# A minibinder against acyl carrier protein

An exposed leucine on a helix of our target, acyl carrier protein, lay where the first two helices of an 88-residue minibinder met its surface. Every structure and outcome here was computed, and none was measured.

Target sequence: MDKLKAIFAEVLDIDIEDVKDSTERDVIDEWDSFSHLMLINELENRLKIKFTMDEVESIKTFKDLEKTVSKKC

Starting binder: SRPPTYPRIEAIFSFIFRLIAGTPDEAEALRKVDASLDLFREILKRLRALGIEYSDVRGEIEKAADEEFSPGQAAVKQAALAKVAEAQ

The two are predicted to dock like this:
Amino acid sequence: MDKLKAIFAEVLDIDIEDVKDSTERDVIDEWDSFSHLMLINELENRLKIKFTMDEVESIKTFKDLEKTVSKKC
Amino acid sequence: SRPPTYPRIEAIFSFIFRLIAGTPDEAEALRKVDASLDLFREILKRLRALGIEYSDVRGEIEKAADEEFSPGQAAVKQAALAKVAEAQ
Repeated sequence: MDKLKAIFAEVLDIDIEDVKDSTERDVIDEWDSFSHLMLINELENRLKIKFTMDEVESIKTFKDLEKTVSKKC
Repeated sequence: SRPPTYPRIEAIFSFIFRLIAGTPDEAEALRKVDASLDLFREILKRLRALGIEYSDVRGEIEKAADEEFSPGQAAVKQAALAKVAEAQ
């Protein structure tokens, strides 16, 4: 999971120390609809996993992202 | 801080089309196409800010749709292409 947090911070261009379980999409400016799609695409490529559209839409917090990625690894 | 990394333009549309094509129920896939209008508008707006017009990438968008949708998904493919055209 440190790998997930590192990728998240890199793609969104934020400090990894600022990433919390409660960090929320469309609340912080760096995690918007566009960067969300960039993030999911990058995670698929780096982690060799696939997300469904429903999963992409339902992920709101970093905790949600972590839970979804854990199911697929 | 590093500048944002943007995927290649065709890769963005291929990714979105793959997500839609991965929806097994056709009616649900068509609803997702309709719901994607604002997303397509935002993508095209960001491309225009980089000097890239819809007409510059239309062929690449169509190619991405051809690659990601199966022949059995022709209705969803056509709806997705029409929605991108509407978004410009």

That leucine, Leu37, was covered by the binder's Phe15, Ile16 and Leu39. Each mutant was built on, and compared with, the best design so far, the working design. Mutations were always in the binder, and their contact partners belonged to the target.

## The hydrophobic face and its flanks

The first mutant changed Leu19 to Trp and Arg46 to Phe. Leu19 had rested on Met53 and Val56, while Arg46 had paired with Asp32 and leaned on Phe34. Predicted binding was reduced, and the binder could not be placed reliably. Either crowding or the lost salt bridge might explain it.

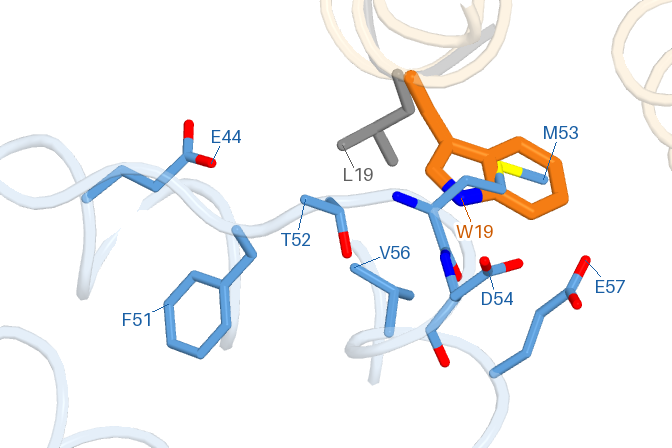
Leu19 to Trp, overlaid on the earlier pose near Met53 and Val56, with the old side chain gray, the new orange and target residues blue. Throughout, dashed lines are the polar contacts of just the one model drawn; the discussion ignores those that don't recur across predictions.

Next came Arg8 to Gln and Phe15 to Leu. Arg8 had no regular partner, whereas Phe15 spanned Leu37, Ile40, Asn41 and Glu44. This mutant was far superior by the score and became the working design. Gln8 reached Met38, Leu15 kept Leu37 and Ile40, and the binder's Pro4 and Glu42 engaged Phe34 and Ser33, respectively. Perhaps smaller side chains let the helices settle, though neither mutation was tested alone.

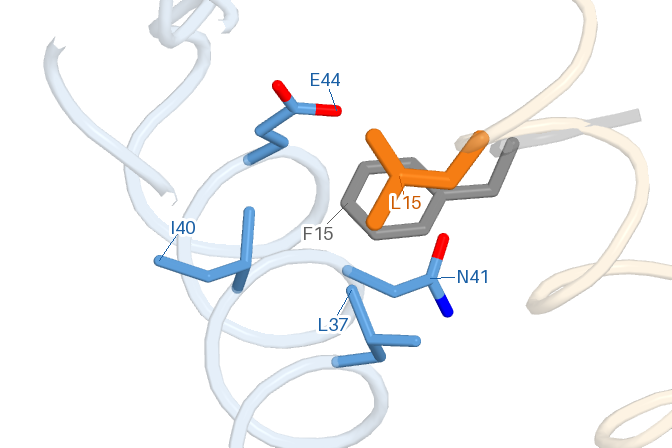
Phe15 to Leu beside the target's Leu37, Ile40, Asn41 and Glu44.

Ile12 to Gln and Ile43 to Trp altered residues that both touched Leu37, with Ile12 also on Met38 and Ile43 on Phe34. The pair was predicted to destabilize the complex severely. No dependable arrangement emerged, plausibly because an amide, a bulky ring or both fitted this greasy patch poorly.

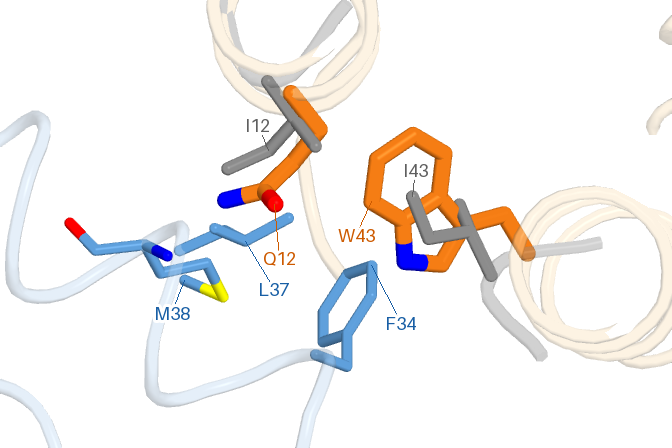
Ile12 to Gln and Ile43 to Trp near the target's Phe34, Leu37 and Met38.

Gln8 to Gly and Ile12 to Val trimmed the side chains over Met38 and Leu37. Predicted binding was greatly reduced. Val12 kept both partners, but Gly8 only grazed Met38, the binder's Pro4 and Leu47 left Phe34, and Glu42 lost its hydrogen bond to Ser33. Thinner packing and glycine's poor fit in helices may have contributed.

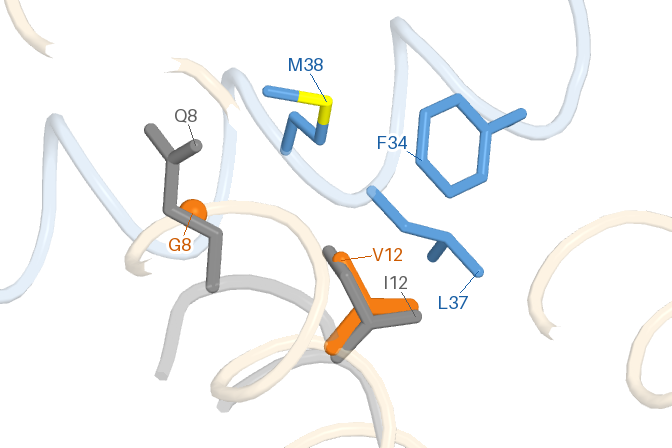
Ile12 to Val and Gln8 to Gly near the target's Phe34, Leu37 and Met38.

## The polar rim and the adjoining core

Arg18 to Ser replaced a residue that formed a salt bridge with Glu44 while lying near the positive Lys50. The mutant was inferior by the score. Serine found no lasting partner, suggesting that the bridge outweighed any repulsion.

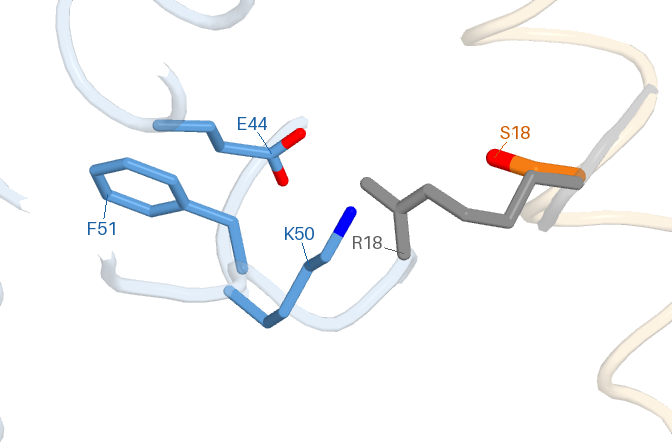
Arg18 to Ser beside the target's Glu44, Lys50 and Phe51.

Ala11 to Thr came with Glu42 to Asp. Ala11 had brushed Asn41, and Glu42 had hydrogen-bonded to Ser33. Predicted binding was essentially unchanged, and neither was kept. Thr11 sat against Asn41 and Asp42 preserved the hydrogen bond, so these modest changes appeared tolerated.

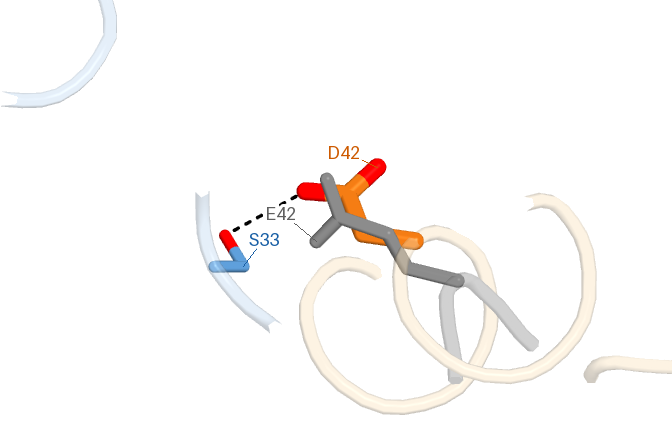
Glu42 to Asp beside the target's Ser33.

Another mutant combined Ile12 to Leu, over Leu37 and Met38, with Glu62 to Tyr, away from the interface in the third helix. It was predicted to destabilize the complex. Leu12 kept Leu37 but traded Met38 for Phe34, while Tyr62 stayed clear of the target. The cost could have come from either position.

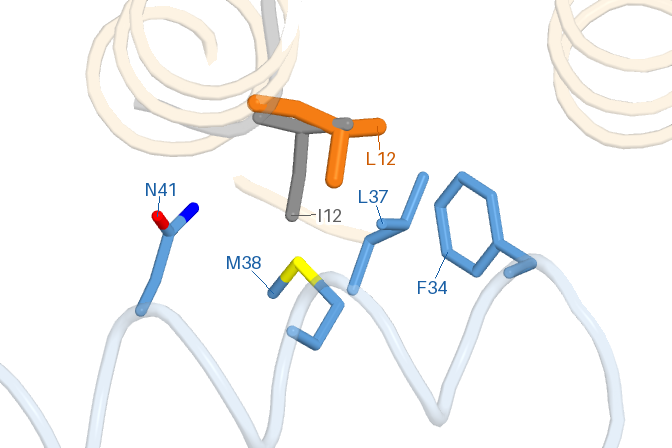
Ile12 to Leu among the target's Phe34, Leu37, Met38 and Asn41.

Ile12 to Thr and Arg18 to Met changed both the cover on Leu37 and Met38 and the partner of Glu44. The result was far inferior by the score, with no trustworthy binding geometry. Threonine presumably offered too little nonpolar surface, and methionine could not form a salt bridge.

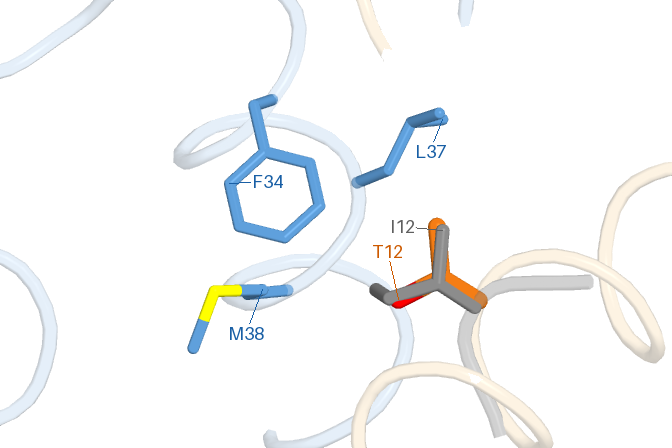
Ile12 to Thr near the target's Phe34, Leu37 and Met38.

Arg18 to Glu reversed the charge beside Glu44 and Lys50. Predicted binding was reduced. Glu18 made no consistent contact, even with Lys50, again pointing to the value of the Glu44 bridge.

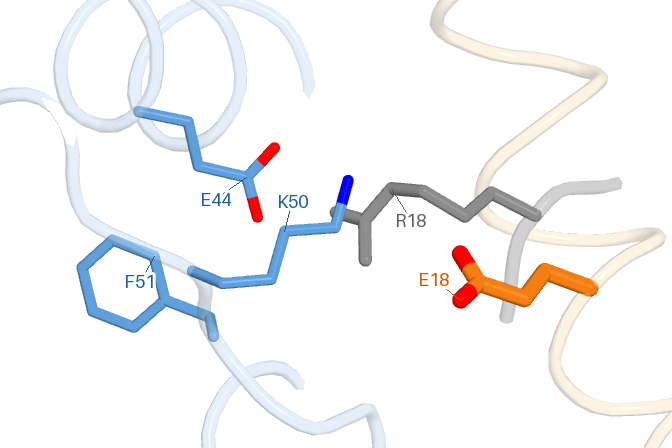
Arg18 to Glu beside the target's Glu44, Lys50 and Phe51.

Ile12 to Glu and Leu19 to Glu followed. Ile12 had covered Leu37 and Met38, and Leu19 by then lay against Thr52 and Met53. These mutations were predicted to destabilize the complex greatly. The binder's position became uncertain, probably because burying charges against nonpolar surface is costly.

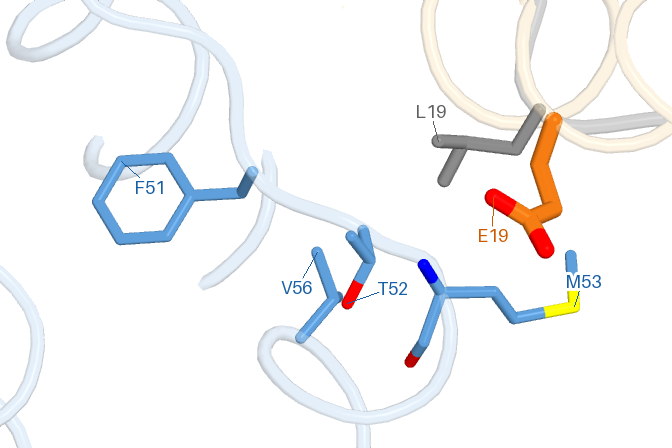
Leu19 to Glu, overlaid on the earlier pose near the target's Thr52, Met53 and Val56.

Gln8 to Leu and Leu15 to Ala replaced, respectively, a neighbor of Met38 and a neighbor of Leu37 and Ile40. Predicted binding was sharply reduced, and no convincing complex was modelled. Alanine may have left a hollow, although Leu8 could have shared the blame.

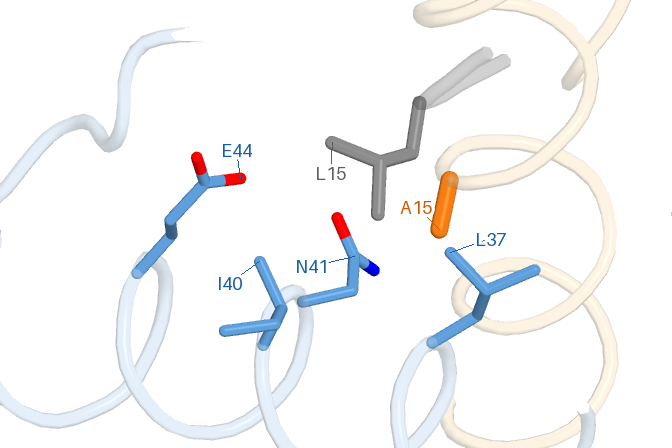
Leu15 to Ala beside the target's Leu37, Ile40, Asn41 and Glu44.

Ala11 to Met lengthened a side chain that just reached Asn41. By the score, this mutant was inferior. Met11 did press against Asn41, so the contacts alone did not explain the loss.

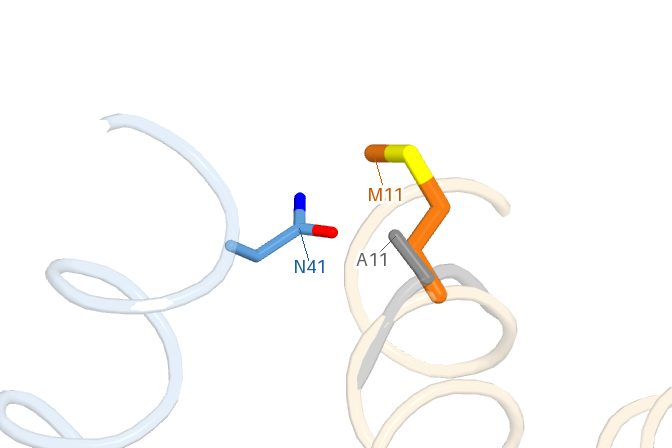
Ala11 to Met beside the target's Asn41.

Glu42 to Gln neutralized the residue hydrogen-bonded to Ser33. The mutation was predicted to stabilize the complex and entered the working design. Gln42 held Ser33 just as before. Shedding a negative charge may have helped, since Glu42 had been near the target's Asp32 in the starting model.

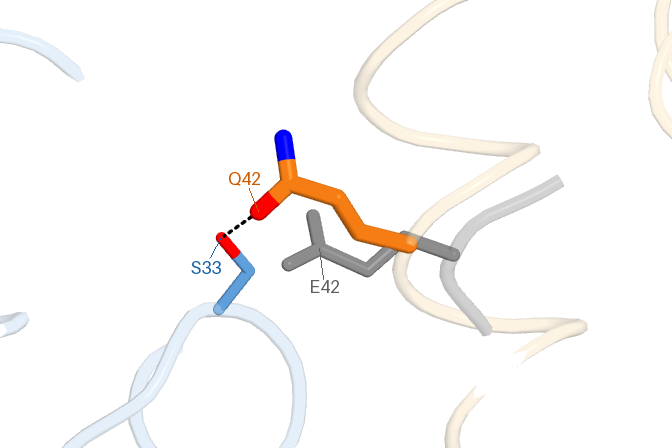
Glu42 to Gln beside the target's Ser33.

## Along the first helix and its neighbors

Arg18 to His and Leu19 to Tyr altered the bridge to Glu44 and the cover on Thr52 and Met53. Predicted binding was reduced. His18 lacked a stable partner, and Tyr19 retained only Met53. The binder's Ser1 and Pro4 gained Asp13 and Met38, but Leu15 lost Leu37 and Ile40, and Lys32 lost Met53, suggesting a shift away from the central patch.

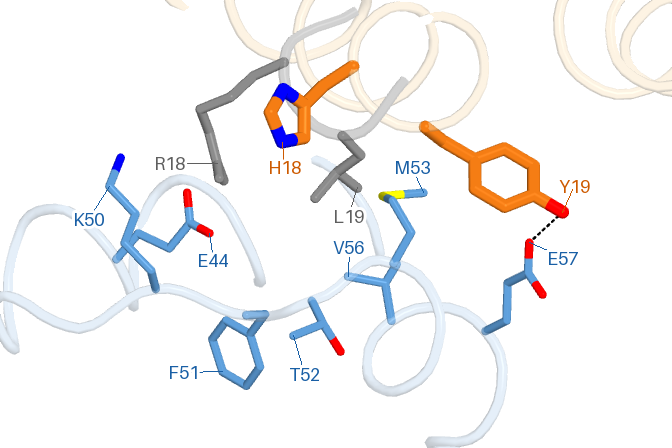
Leu19 to Tyr and Arg18 to His near the target's Glu44, Thr52 and Met53.

Glu10 to Leu changed a residue with no regular target contact. It proved superior by the score and was carried forward. Leu10 found no partner either. Elsewhere, Ser1 gained a backbone hydrogen bond to Asp13, Pro4 met Met38 and Leu15 reached Asn41, while Gln42 left Ser33 and Ile43 left Leu37. The benefit was presumably indirect, perhaps through the helix's stability or seating.

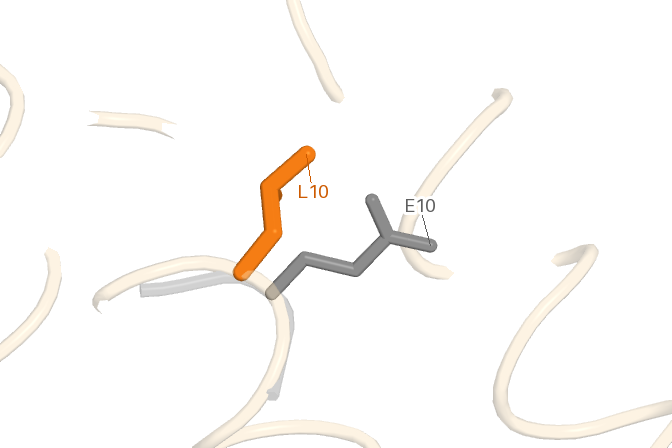
Glu10 to Leu, with no target residue close enough to draw.

Leu15 to Lys came with Glu28 to Arg. Leu15 had touched Leu37, Ile40 and Asn41, and Glu28 had sat near the similarly charged Asp54. Predicted binding was greatly reduced, leaving no reliable placement. Burying lysine likely cost more than any relief of repulsion could repay.

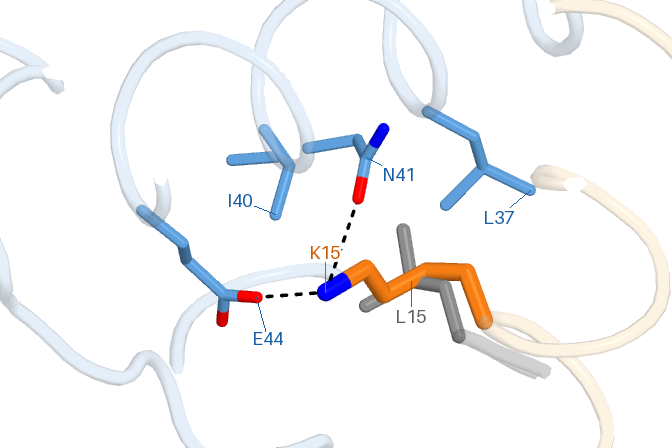
Leu15 to Lys beside the target's Leu37, Ile40, Asn41 and Glu44.

Ile12 to Leu returned, this time with Thr23 to Val. Ile12 still lay on Leu37 and Met38, and Thr23, in a loop, skimmed Met53. Predicted binding was improved, and both joined the working design. Leu12 spanned Phe34, Leu37 and Met38, and Val23 settled against Met53. Broader nonpolar coverage was a plausible reason, but Leu12 had lost Met38 in its earlier pairing, so its value seemed to depend on context.

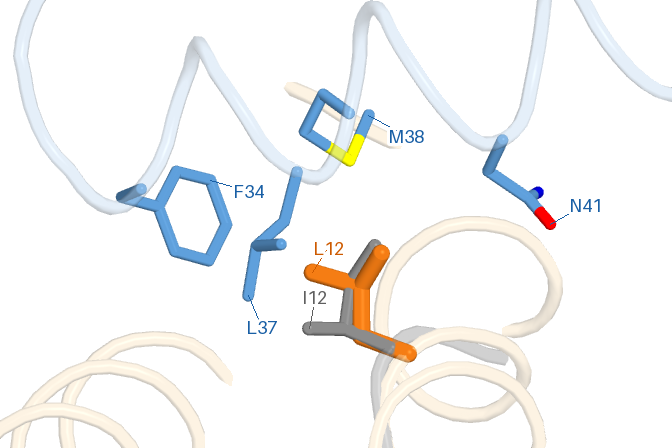
Ile12 to Leu among the target's Phe34, Leu37, Met38 and Asn41.

Ala35 to Asp added a charge at a second-helix position with no target partner. Predicted binding was about unchanged, and alanine stayed. Asp35 also remained out of contact, which probably explained the indifference.

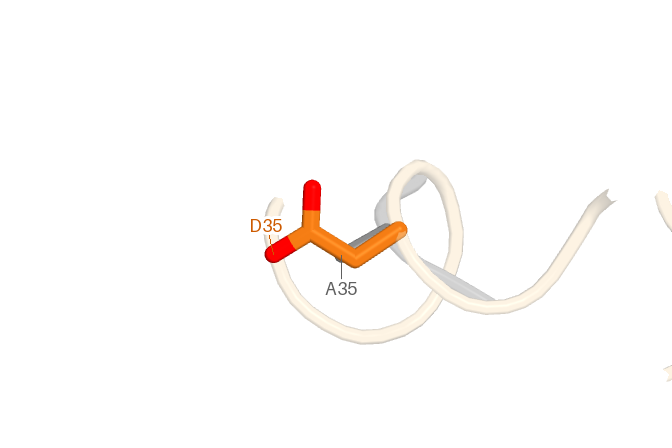
Ala35 to Asp, with no target residue near enough to show.

Gln8 to Ile and Leu15 to His changed the residue on Met38 and the one on Leu37, Ile40 and Asn41. The mutant was far inferior by the score. Yet those contacts survived, and His15 even hydrogen-bonded to Glu44. The contacts gave no explanation, though burying a polar ring may have been costly.

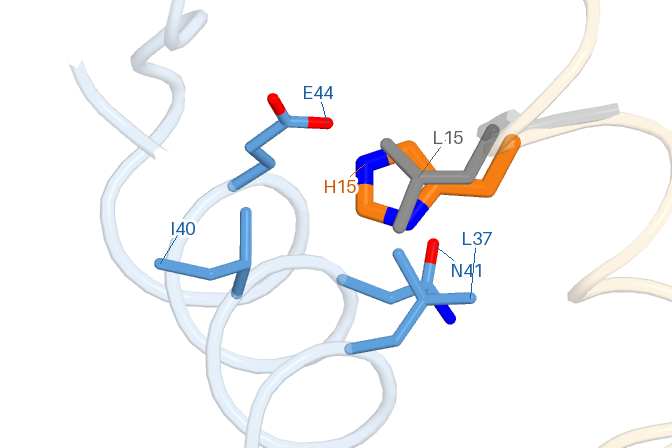
Leu15 to His beside the target's Leu37, Ile40, Asn41 and Glu44.

## The interface as a whole

The best design carried Gln8, Leu10, Leu12, Leu15, Val23 and Gln42. It was far superior to the start by the score, and its interface was predicted with confidence.

Final binder: SRPPTYPQILALFSLIFRLIAGVPDEAEALRKVDASLDLFRQILKRLRALGIEYSDVRGEIEKAADEEFSPGQAAVKQAALAKVAEAQ

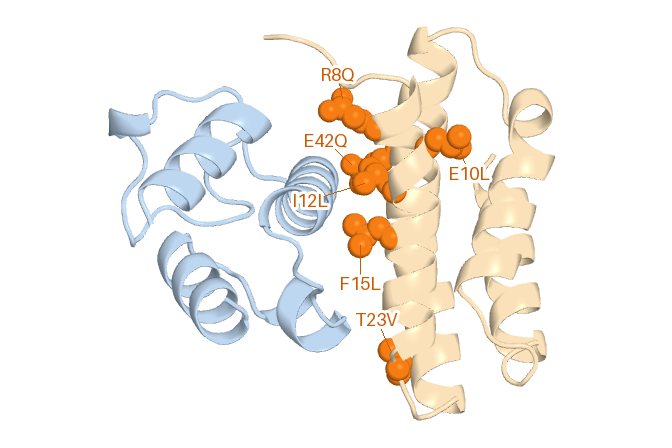
The final complex, with the target pale blue, the binder pale orange and side chains that differ from the start as orange spheres.

The predictions favored medium-sized aliphatic side chains over the target's Phe34, Leu37, Met38 and Ile40. The binder's Leu12 and Leu15 supplied these, supported by Ile16, Leu39 and Ile43, with Gln8 bordering Met38. Leu19 and Val23 covered a second patch around the target's Met53. At the rim, the long, positive Arg18 was preferred opposite Glu44, and neutral glutamine over glutamate at binder position 42.

The predictions disfavored replacing Arg18 or putting methionine at binder position 11. On the evidence of paired mutations, they also argued against polar or shortened side chains at 12 and 15, a negative charge at 19, and large aromatic rings at 19 or 43.